Target, the ribonuclease VapC from Chloroflexota (possibly one domain of the protein): MSDDIYFIDANVIMYAVGAAHPLKAPCAQIMADIGDQQIRSVTSVEVLQEILHRFSALKRRHDAITIVQRLAFLVDEVLPITPADMKRALTVHQQFDELMVRDSLHAATMLNHGLTRIVTADAHFDGLPGIVRIDPRHWQAHRTGMSAPA

Starting binder, a 124-residue nanobody (VHH): QVQLQESGGGLVQAGDSLRLSCAASGRTFSLRAAGWFRQAPGKEREFVAGIMWSDGKTHYADFVKGRFTISRDNVKNTVYLQMNSLKPEDTAVYYCAAADNVFRLLFTSGDLYWGQGTQVTVSS

This is the structural model for those sequences.
């Protein structure tokens, strides 16, 4: 069993609970593995805020509240966002001009907590030093490779 | 296949308590979570409480937290809902549900196993 901790990006839960999409099934499997304690998972208050915002903008305020509450319950930890995270995010954002603002904050939060793996459909994390992106489309292959080496 | 059978419903007065039971039979070894939903007249079915096999954690809808307690007896394959301080707005058909993973139960995602329901009526 890997001791790896996975930072779960908002798009994973959004695809898992959203409408039909090629990423729905892979993301639902990631969420099932989280809920069944097959992996150690964290997310952050910024991820929760993004989910709350996006579903509320779709006029699904009750769903937004419910999804956030249940995601916070499922993951092993919800990380705060601190001034130190923002300070590091400014440095990350300056160094990697391909990163969007939210991505820079996710990366900074992860680095400040010693986290190296993010599960996200967002390819902007590819090539970011200290961060390894796990693409949901490759989740099953990733899990099989970790559990089948003997 | 899993079969679920609820019991313990009835007519009570506000402030009373009831204990609902849900007996599971069939291929129960695959279950990872179970819980209770309810459906009041004219409303959509809504989550009440869930219990997870892997760590025994419980999750409650905000409206019932503090008044209801979910528990499980692994030997009897039975899930219970202890309902205290009942209010008229708790009147509903209560359904037991079970799933082969926690995500499916908590987000009502994919197929769940359902019982037939038991009526709880709380008079003022």
């Amino acid at each position: 069993m890997s001791d790896d901790i996975y930072f779960i990006d908002a798009n994973v839960i959004m695809y898992a609970v959203g409408a039909a999409h090629p990423l729905k099934a892979p993301c639902a499997q990631i969420m099932a593995d989280i809920g069944d304690q097959q992996i150690r998972s964290v997310t952050s208050v910024e991820v929760l805020q993004e989910i709350l915002h996006r579903f509320s903008a779709l006029k699904r305020r009750h769903d937004a509240i419910t999804i956030v509450q249940r995601l916070a319950f499922l993951v092993d930890e919800v990380l705060p966002i601190t001034p130190a995270d923002m300070k590091r995010a400014l440095t990350v954002h300056q160094q990697f001009d391909e990163l969007m603002v939210r991505d820079s904050l996710h990366a900074a939060t992860m680095l400040n907590h010693g986290l190296t793996r993010i599960v996200t459909a967002d390819a902007h994390f590819d090539g970011l030093p200290g961060i390894v992106r796990i693409d949901p489309r490759h989740w099953q292959a990733h899990r099989t490779g970790m559990s089948a080496p003997a | 296949q899993v079969q679920l059978q609820e019991s313990g419903g009835g007519l009570v007065q506000a402030g009373d308590s009831l204990r609902l039971s849900c007996a599971a039979s069939g291929r129960t070894f695959s279950l990872r979570a179970a819980g209770w939903f309810r459906q009041a007249p004219g409303k959509e079915r809504e989550f009440v409480a869930g219990i997870m096999w892997s760590d025994g954690k419980t999750h409650y809808a905000d409206f019932v937290k503090g008044r209801f307690t979910i528990s499980r007896d692994n030997v009897k394959n039975t899930v219970y809902l202890q309902m205290n301080s009942l209010k008229p707005e708790d009147t509903a058909v209560y359904y037991c549900a079970a799933a082969d993973n926690v995500f499916r139960l908590l987000f009502t995602s994919g197929d769940l196993y359902w019982g037939q329901g038991t009526q709880v009526t709380v008079s003022s």

Residues are numbered sequentially along each chain, without an antibody numbering scheme. All structures and outcomes here are computed, and none is a laboratory measurement.

The site on VapC is mostly helical. Ile13, Ala16, Val17, Ala28, Met31, Ile67, Phe73 and Leu74 form a nonpolar surface, with Asp36, Gln37, Gln69 and Arg70 supplying polar groups. In the starting design, the binder's CDR3 covers much of this surface through Val102, Phe103, Leu106 and Phe107. Its CDR2 meets target Phe73, while its framework residues Phe47 and Asp62 reach target Arg70 and Gln69. Each round modifies the best design so far, called the parent sequence, and is compared with it.

## Round 1: CDR2

Trp53Phe and Ser54Arg together are expected to help. Binder position 53 has no lasting contact with the target as either aromatic residue. At position 54, serine only grazes target Gln37, whereas the longer arginine lies against it and hydrogen-bonds to the backbone of target Asp36. That added reach is a plausible source of the gain, though the substitutions are not tested separately. Both enter the parent sequence.

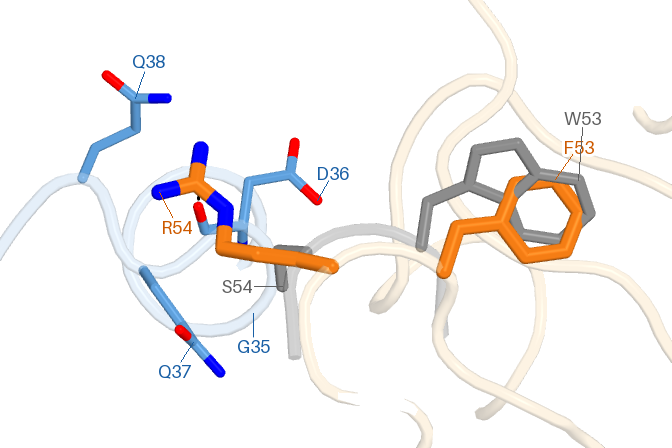
Ser54Arg and Trp53Phe near target Asp36 and Gln37, with old side chains in gray, new ones in orange and target residues in blue. Throughout, dashed lines are the polar contacts of just the one model drawn; some don't hold up in repeat predictions, and the text doesn't count them.

## Round 2: CDR2 and CDR3

With Met52Ile, Lys57Asn and Leu106Arg, the nanobody is expected to be a much weaker binder. All three original residues rest against target Phe73, and the backbone of Leu106 also hydrogen-bonds to target Arg70. The variant cannot be placed reliably, so its contacts are unknown. Putting a positive charge beside Arg70 while disturbing the cover over Phe73 may be the problem. The parent sequence stays.

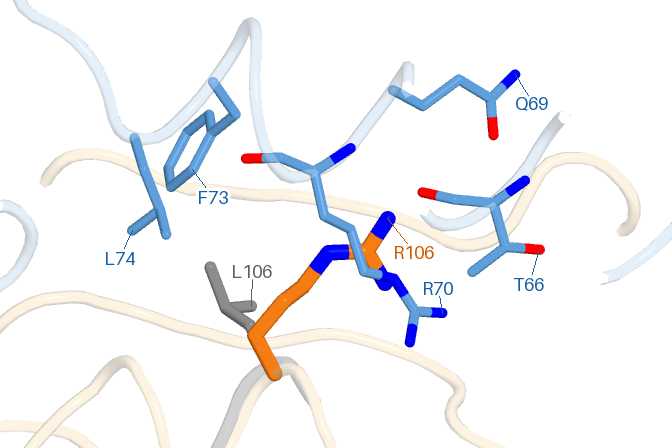
Leu106Arg laid onto the earlier design's pose, near target Arg70, Phe73 and Leu74.

## Round 3: CDR2 and CDR3

Arg54Glu, Asn101Ser and Phe107Tyr are expected to hurt badly and are dropped. Binder Glu54 loses the backbone hydrogen bond and brings a negative charge near target Asp36. Ser101 only brushes target Ala32, where asparagine sat against it. Tyr107 keeps the phenylalanine's contacts, adds target Leu74 and hydrogen-bonds to the backbone of target Ile67 and Leu71. Those bonds may not repay the cost of burying a hydroxyl in a nonpolar pocket, but any of the three substitutions could contribute.

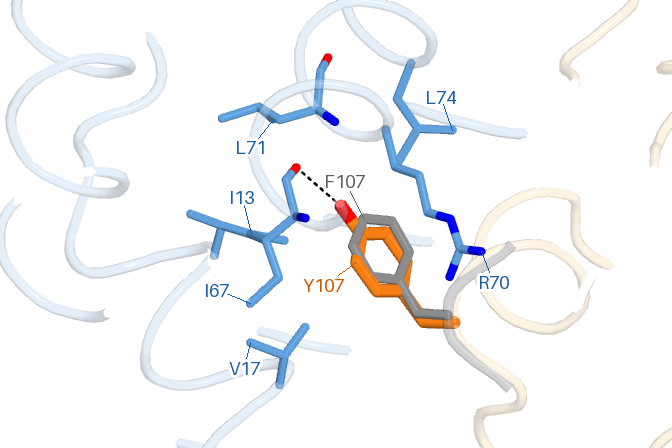
Phe107Tyr among target Ile13, Val17, Ile67, Arg70, Leu71 and Leu74.

## Round 4: CDR2

Lys57Arg with Thr58Ala gives what is expected to be a stronger binder. Binder Arg57 keeps the lysine's contact with target Phe73 and adds a hydrogen bond to its backbone. Arginine's flat, polar tip suits a spot that offers both a ring and a carbonyl. Position 58 remains marginal to the interface, while neighboring binder His59 gains contact with target Gln69. The pair is carried forward, with the credit shared.

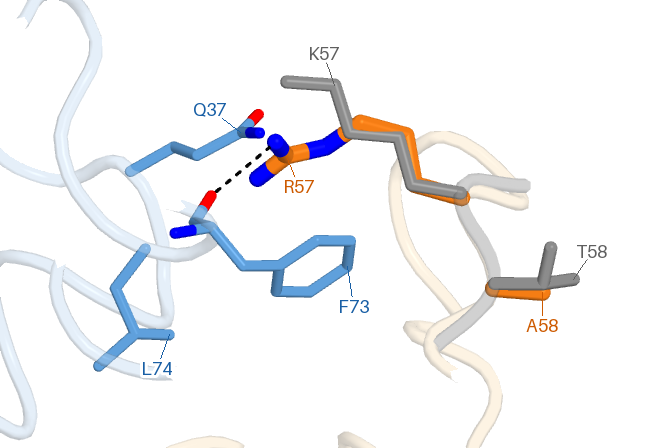
Lys57Arg and Thr58Ala near target Gln37, Phe73 and Leu74.

## Round 5: CDR1 and CDR3

Phe29Ser and Asn101Arg are expected to hurt. Binder Arg101 retains the contact with target Ala32 and forms a salt bridge with target Asp36, but binder Val102 loses touch with target Leu74. An exposed salt bridge may be poor compensation for nonpolar packing. Position 29 stays away from the target, though removing its ring could affect the nanobody's own structure. Neither substitution is kept.

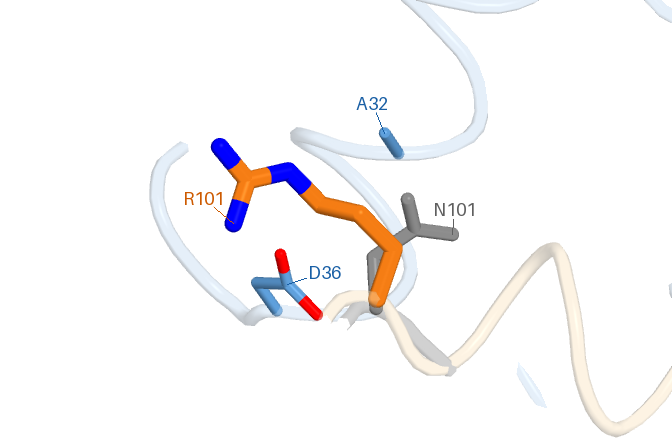
Asn101Arg beside target Ala32 and Asp36.

## Round 6: CDR2 and CDR3

The combination of Phe53Leu and Asn101Arg is expected to hurt considerably. Binder Arg101 again pairs with target Asp36, this time giving up target Ala32. Binder Arg54 also loses its packing against target Gln37, and Val102 its contact with target Leu74. Position 53 makes no persistent target contact, so any effect of the leucine is presumably indirect. The parent sequence is unchanged.

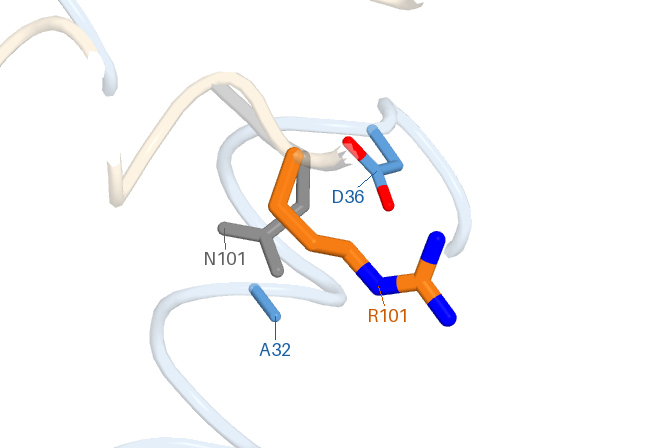
Asn101Arg with target Ala32 and Asp36.

## Round 7: CDR2 and CDR3

Asp55Asn, Asn101Arg and Arg104Glu are expected to make little difference overall. Binder Asn55 touches target Gln37 without the aspartate's hydrogen bond. Arg101 stays on target Ala32 and hydrogen-bonds to target Gln29, while position 104 remains out of contact.

Elsewhere, binder Arg32 gains a salt bridge with target Asp36, and binder Phe103 and Leu106 add packing against target Ala32 and Arg70, respectively. However, binder Val102 loses its hold on target Asp36 and Leu74, and His59 on target Gln69. Gains and losses appear to cancel, and the variant is not adopted.

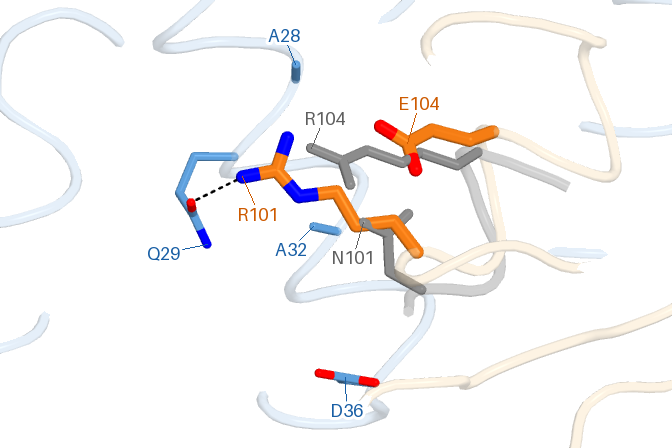
Asn101Arg and Arg104Glu, with target Ala28, Gln29, Ala32 and Asp36.

## Round 8: CDR1 and CDR2

Arg32Lys, Met52Val and Arg54Ile are expected to yield a stronger binder. Binder Lys32 settles against target Asp36, which arginine only skimmed, placing a positive charge by the acid. Val52 keeps the contact with target Phe73 using a smaller, less flexible side chain. Ile54 gives up the hydrogen bond to the target Asp36 backbone and hardly reaches Gln37, so that bond is evidently dispensable in this combination. The contacts explain the gain only in part. All three join the parent sequence.

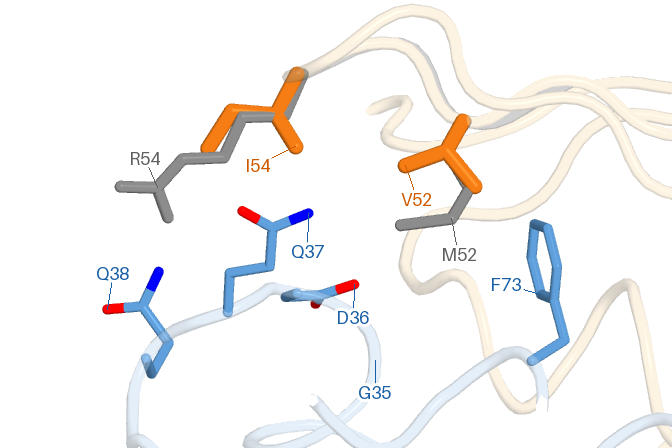
Arg54Ile and Met52Val near target Asp36, Gln37 and Phe73.

## Round 9: CDR3

A much weaker binder is expected from Asn101Tyr, Phe103Ile and Phe107Tyr. No dependable binding pose emerges. In the parent sequence, Asn101 touches target Ala32, Phe103 covers target Ala16, Val17, Ala28 and Met31, and Phe107 sits among target Ile13, Val17, Ile67, Arg70 and Leu74. Altering both rings at once probably spoils the fit of this nonpolar core. The variant is set aside.

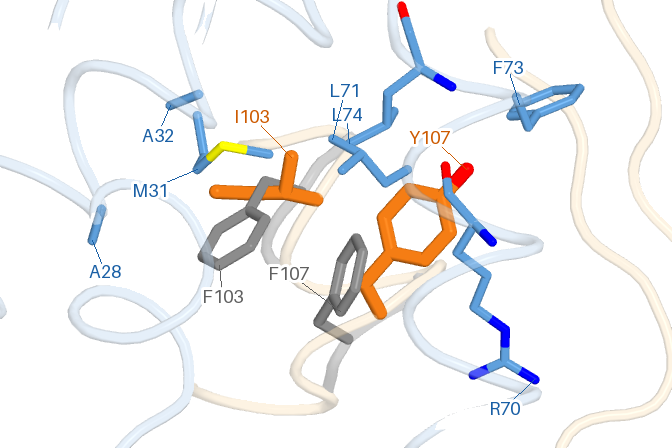
Phe103Ile and Phe107Tyr laid onto the earlier design's pose, near target Ala28, Met31, Arg70 and Leu74.

## Round 10: CDR3

Pairing Asn101Arg with Gly110Glu is expected to hurt, and neither is retained. Binder Arg101 trades the contact with target Ala32 for a salt bridge to target Asp36. Position 110 has no regular target contact before or after, although replacing a glycine can restrict the shapes a loop adopts.

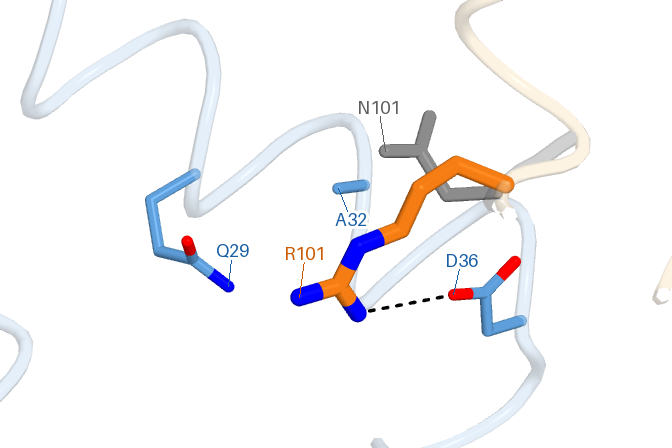
Asn101Arg near target Gln29, Ala32 and Asp36.

## Round 11: CDR2 and CDR3

Val52Arg, Arg57Lys and Asn101Gly make for a weaker expected binder. Binder Arg52 leaves target Phe73 to hydrogen-bond with the backbone of target Gly35 and lie against Gln37, and binder Asp55 loses its hydrogen bond to that glutamine. Gly101 has no side chain to meet target Ala32. Lys57 preserves both of the arginine's interactions with target Phe73, so the other two substitutions are likelier causes. The parent sequence stands.

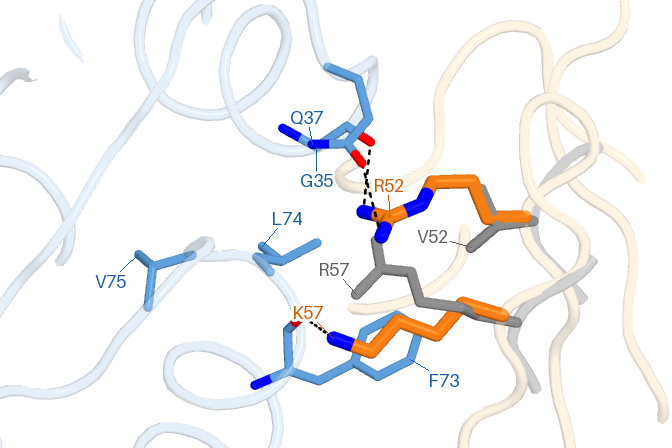
Arg57Lys and Val52Arg near target Gly35, Gln37 and Phe73.

## Round 12: CDR2 and CDR3

Asp55Leu, His59Trp and Phe107Val are expected to hurt severely. Binder Val107 is too short to fill the phenylalanine's pocket and reaches only target Val17. Trp59 keeps target Phe73 but loses Gln69 and Arg70, and Leu55 touches target Gln37 without being able to hydrogen-bond to it. The binder's framework contacts through Phe47 and Asp62 also disappear. New packing between binder Leu106 and target Arg70 seems small recompense, and the set is discarded.

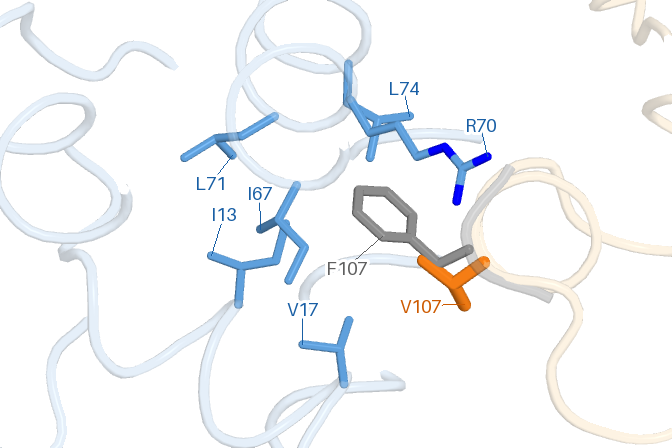
Phe107Val among target Ile13, Val17, Ile67, Arg70 and Leu74.

## Round 13: CDR2 and CDR3

With Val52Phe, Asn101Lys and Phe107Ala, the design is expected to be a far weaker binder. The pose shifts, and binder Ala107 ends up against target Asp63, away from the pocket. Phe52 only grazes target Phe73, while Lys101 still meets target Ala32. Binder Ile54, Leu105 and Leu106 find new contacts, but Arg57 loses its packing against target Phe73, and His59 and Asp62 let go of target Gln69. This is consistent with Phe107 anchoring the pose. Nothing is carried forward.

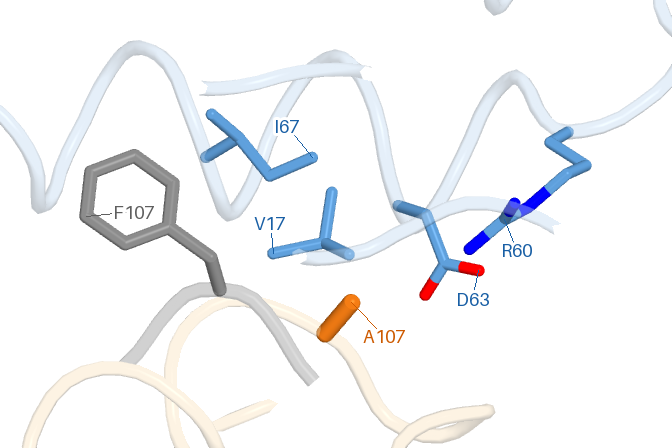
Phe107Ala, with the old binder laid onto the new pose, near target Val17, Arg60, Asp63 and Ile67.

## Round 14: CDR1 and CDR3

Lys32Arg and Asn101Arg are expected to hurt. Binder position 32 touches target Asp36 with either side chain, and Arg101 keeps target Ala32 while adding a salt bridge to Asp36. The contacts do not account for the decline, though two bulky cations might crowd one acid. The parent sequence is retained.

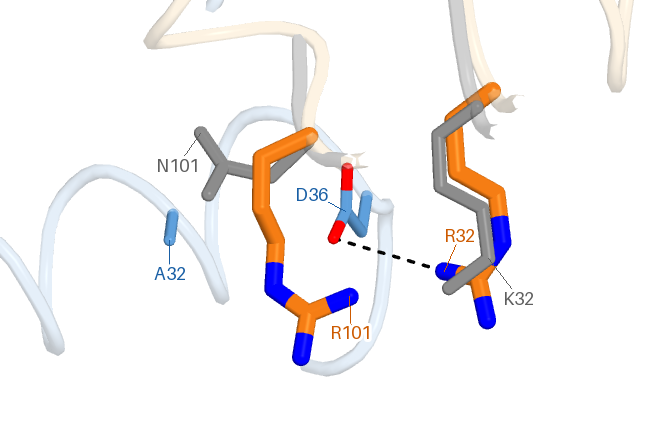
Asn101Arg and Lys32Arg beside target Ala32 and Asp36.

## Round 15: CDR2

Ile54Arg with Asp55Asn is expected to leave binding about the same. Binder Arg54 lies against target Gln37, which isoleucine scarcely reaches, while Asn55 loses the aspartate's hydrogen bond to it and makes no lasting contact. One interaction with the glutamine seems to replace another. The pair is not taken up.

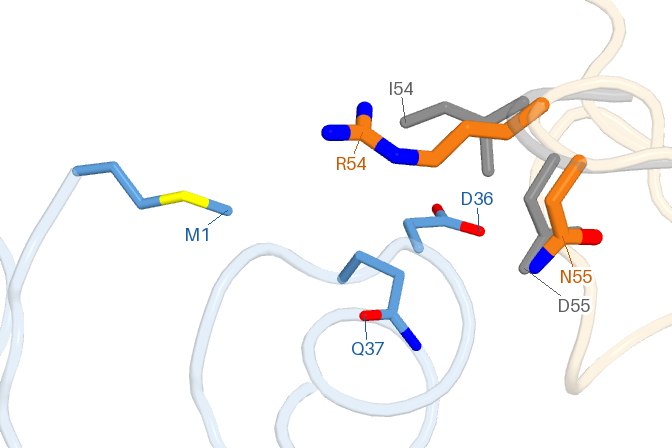
Ile54Arg and Asp55Asn near target Met1, Asp36 and Gln37.

## Round 16: CDR3

Asn101Arg, Phe103Leu and Ser109Asp are expected to hurt greatly, and the parent sequence stays. The variant has no trustworthy pose. Leucine is nonpolar but may be too small to span the surface that binder Phe103 covers, from target Ala16 to Met31. Asp109 also introduces a charge where serine brushes target Ala16, and Arg101 replaces the residue against target Ala32, so the cause cannot be isolated.

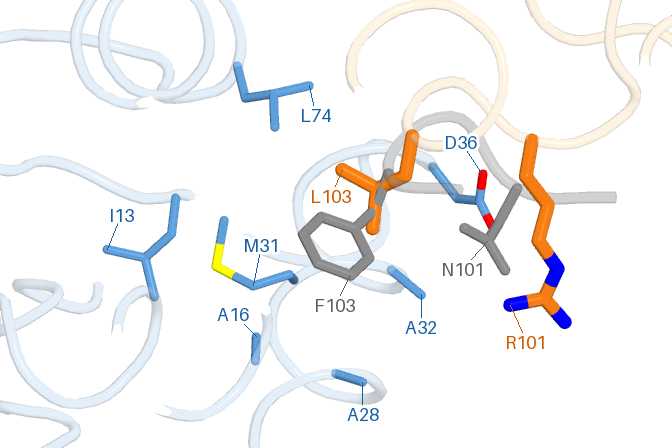
Phe103Leu and Asn101Arg laid onto the earlier design's pose, near target Ala16, Ala28, Met31, Ala32 and Asp36.

## Round 17: CDR3

Combining Asn101Arg and Thr108Asn is expected to give a weaker binder. Binder Arg101 keeps target Ala32 and forms the salt bridge with target Asp36, and position 108 stays clear of the target. Binder Phe107 loses contact with target Leu74, suggesting that the loop sits less snugly. Both substitutions are dropped.

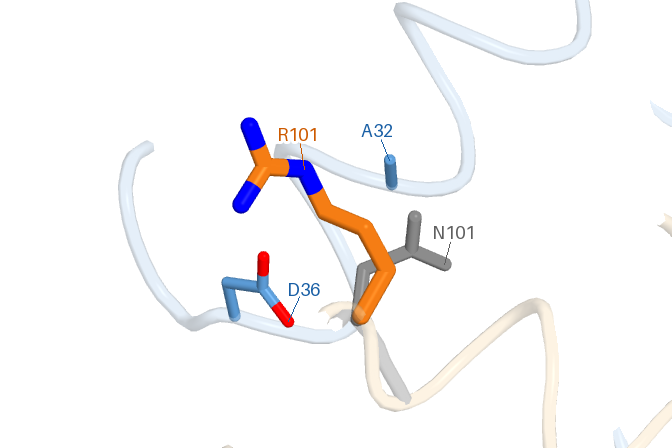
Asn101Arg next to target Ala32 and Asp36.

## Round 18: CDR2 and CDR3

Ile54Arg and Asn101Arg together are expected to hurt. Binder Arg54 regains the packing against target Gln37 and the hydrogen bond to the Asp36 backbone. Arg101 adds a hydrogen bond to the backbone of target Ala32 and salt bridges with target Asp33 and Asp36. These richer contacts do not explain the outcome, though stripping water from charged groups and ordering long side chains both carry a cost. Neither substitution is kept.

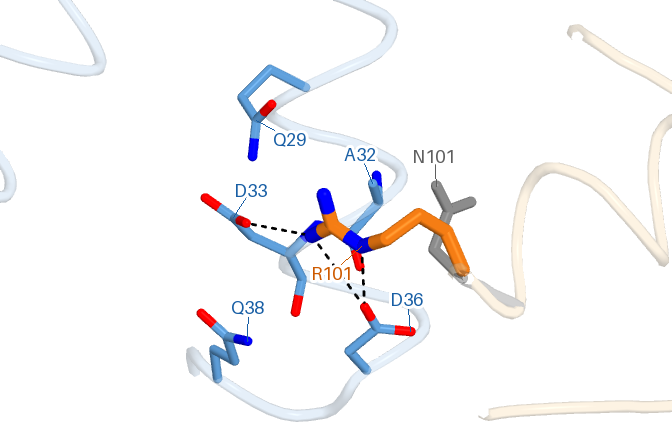
Asn101Arg near target Ala32, Asp33 and Asp36.

## What the target wants

The best design overall comes from round 8: QVQLQESGGGLVQAGDSLRLSCAASGRTFSLKAAGWFRQAPGKEREFVAGIVFIDGRAHYADFVKGRFTISRDNVKNTVYLQMNSLKPEDTAVYYCAAADNVFRLLFTSGDLYWGQGTQVTVSS

It differs from the start by Arg32Lys, Met52Val, Trp53Phe, Ser54Ile, Lys57Arg and Thr58Ala. It is expected to be a much stronger binder, and its interface is predicted with confidence.

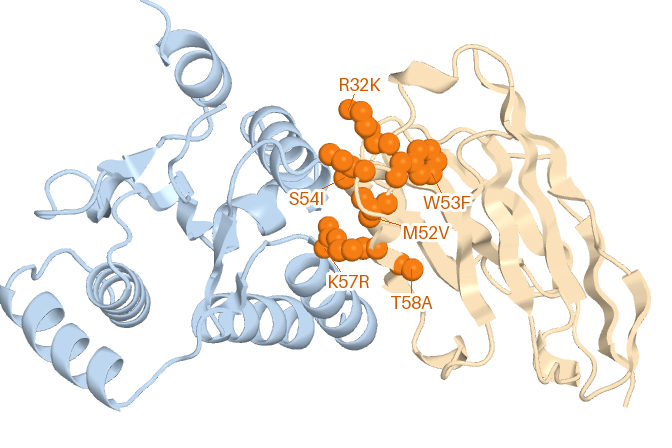
The whole final complex, with the target in pale blue, the binder in pale orange and side chains that differ from the start as orange spheres.

The predictions favor keeping the nonpolar core of the binder's CDR3. Phe103 covers the target surface from Ala16 to Met31, and Phe107 fills the pocket around target Ile13, Val17 and Ile67. Binder Val102 and Leu106 add packing against target Leu74 and backbone hydrogen bonds to target Asp36 and Arg70. Every variant that replaces binder Phe103, Leu106 or Phe107 is expected to be far weaker, although each carries other substitutions too.

Around target Phe73, the favored binder has a compact nonpolar residue at 52, a long basic one at 57 and histidine at 59. At the polar rim, it has Lys32 beside target Asp36, Asp55 bonded to target Gln37, and framework Asp62 and Phe47 meeting target Gln69 and Arg70. Binder position 54 accommodates either isoleucine or arginine.

At binder position 101, the predictions favor keeping asparagine against target Ala32. Arginine there, always tried with other substitutions, often forms a salt bridge with target Asp36 but never improves on the parent sequence. The things to avoid are shrinking the two CDR3 phenylalanines, making the core more polar, and trading its packing for charged contacts at the rim.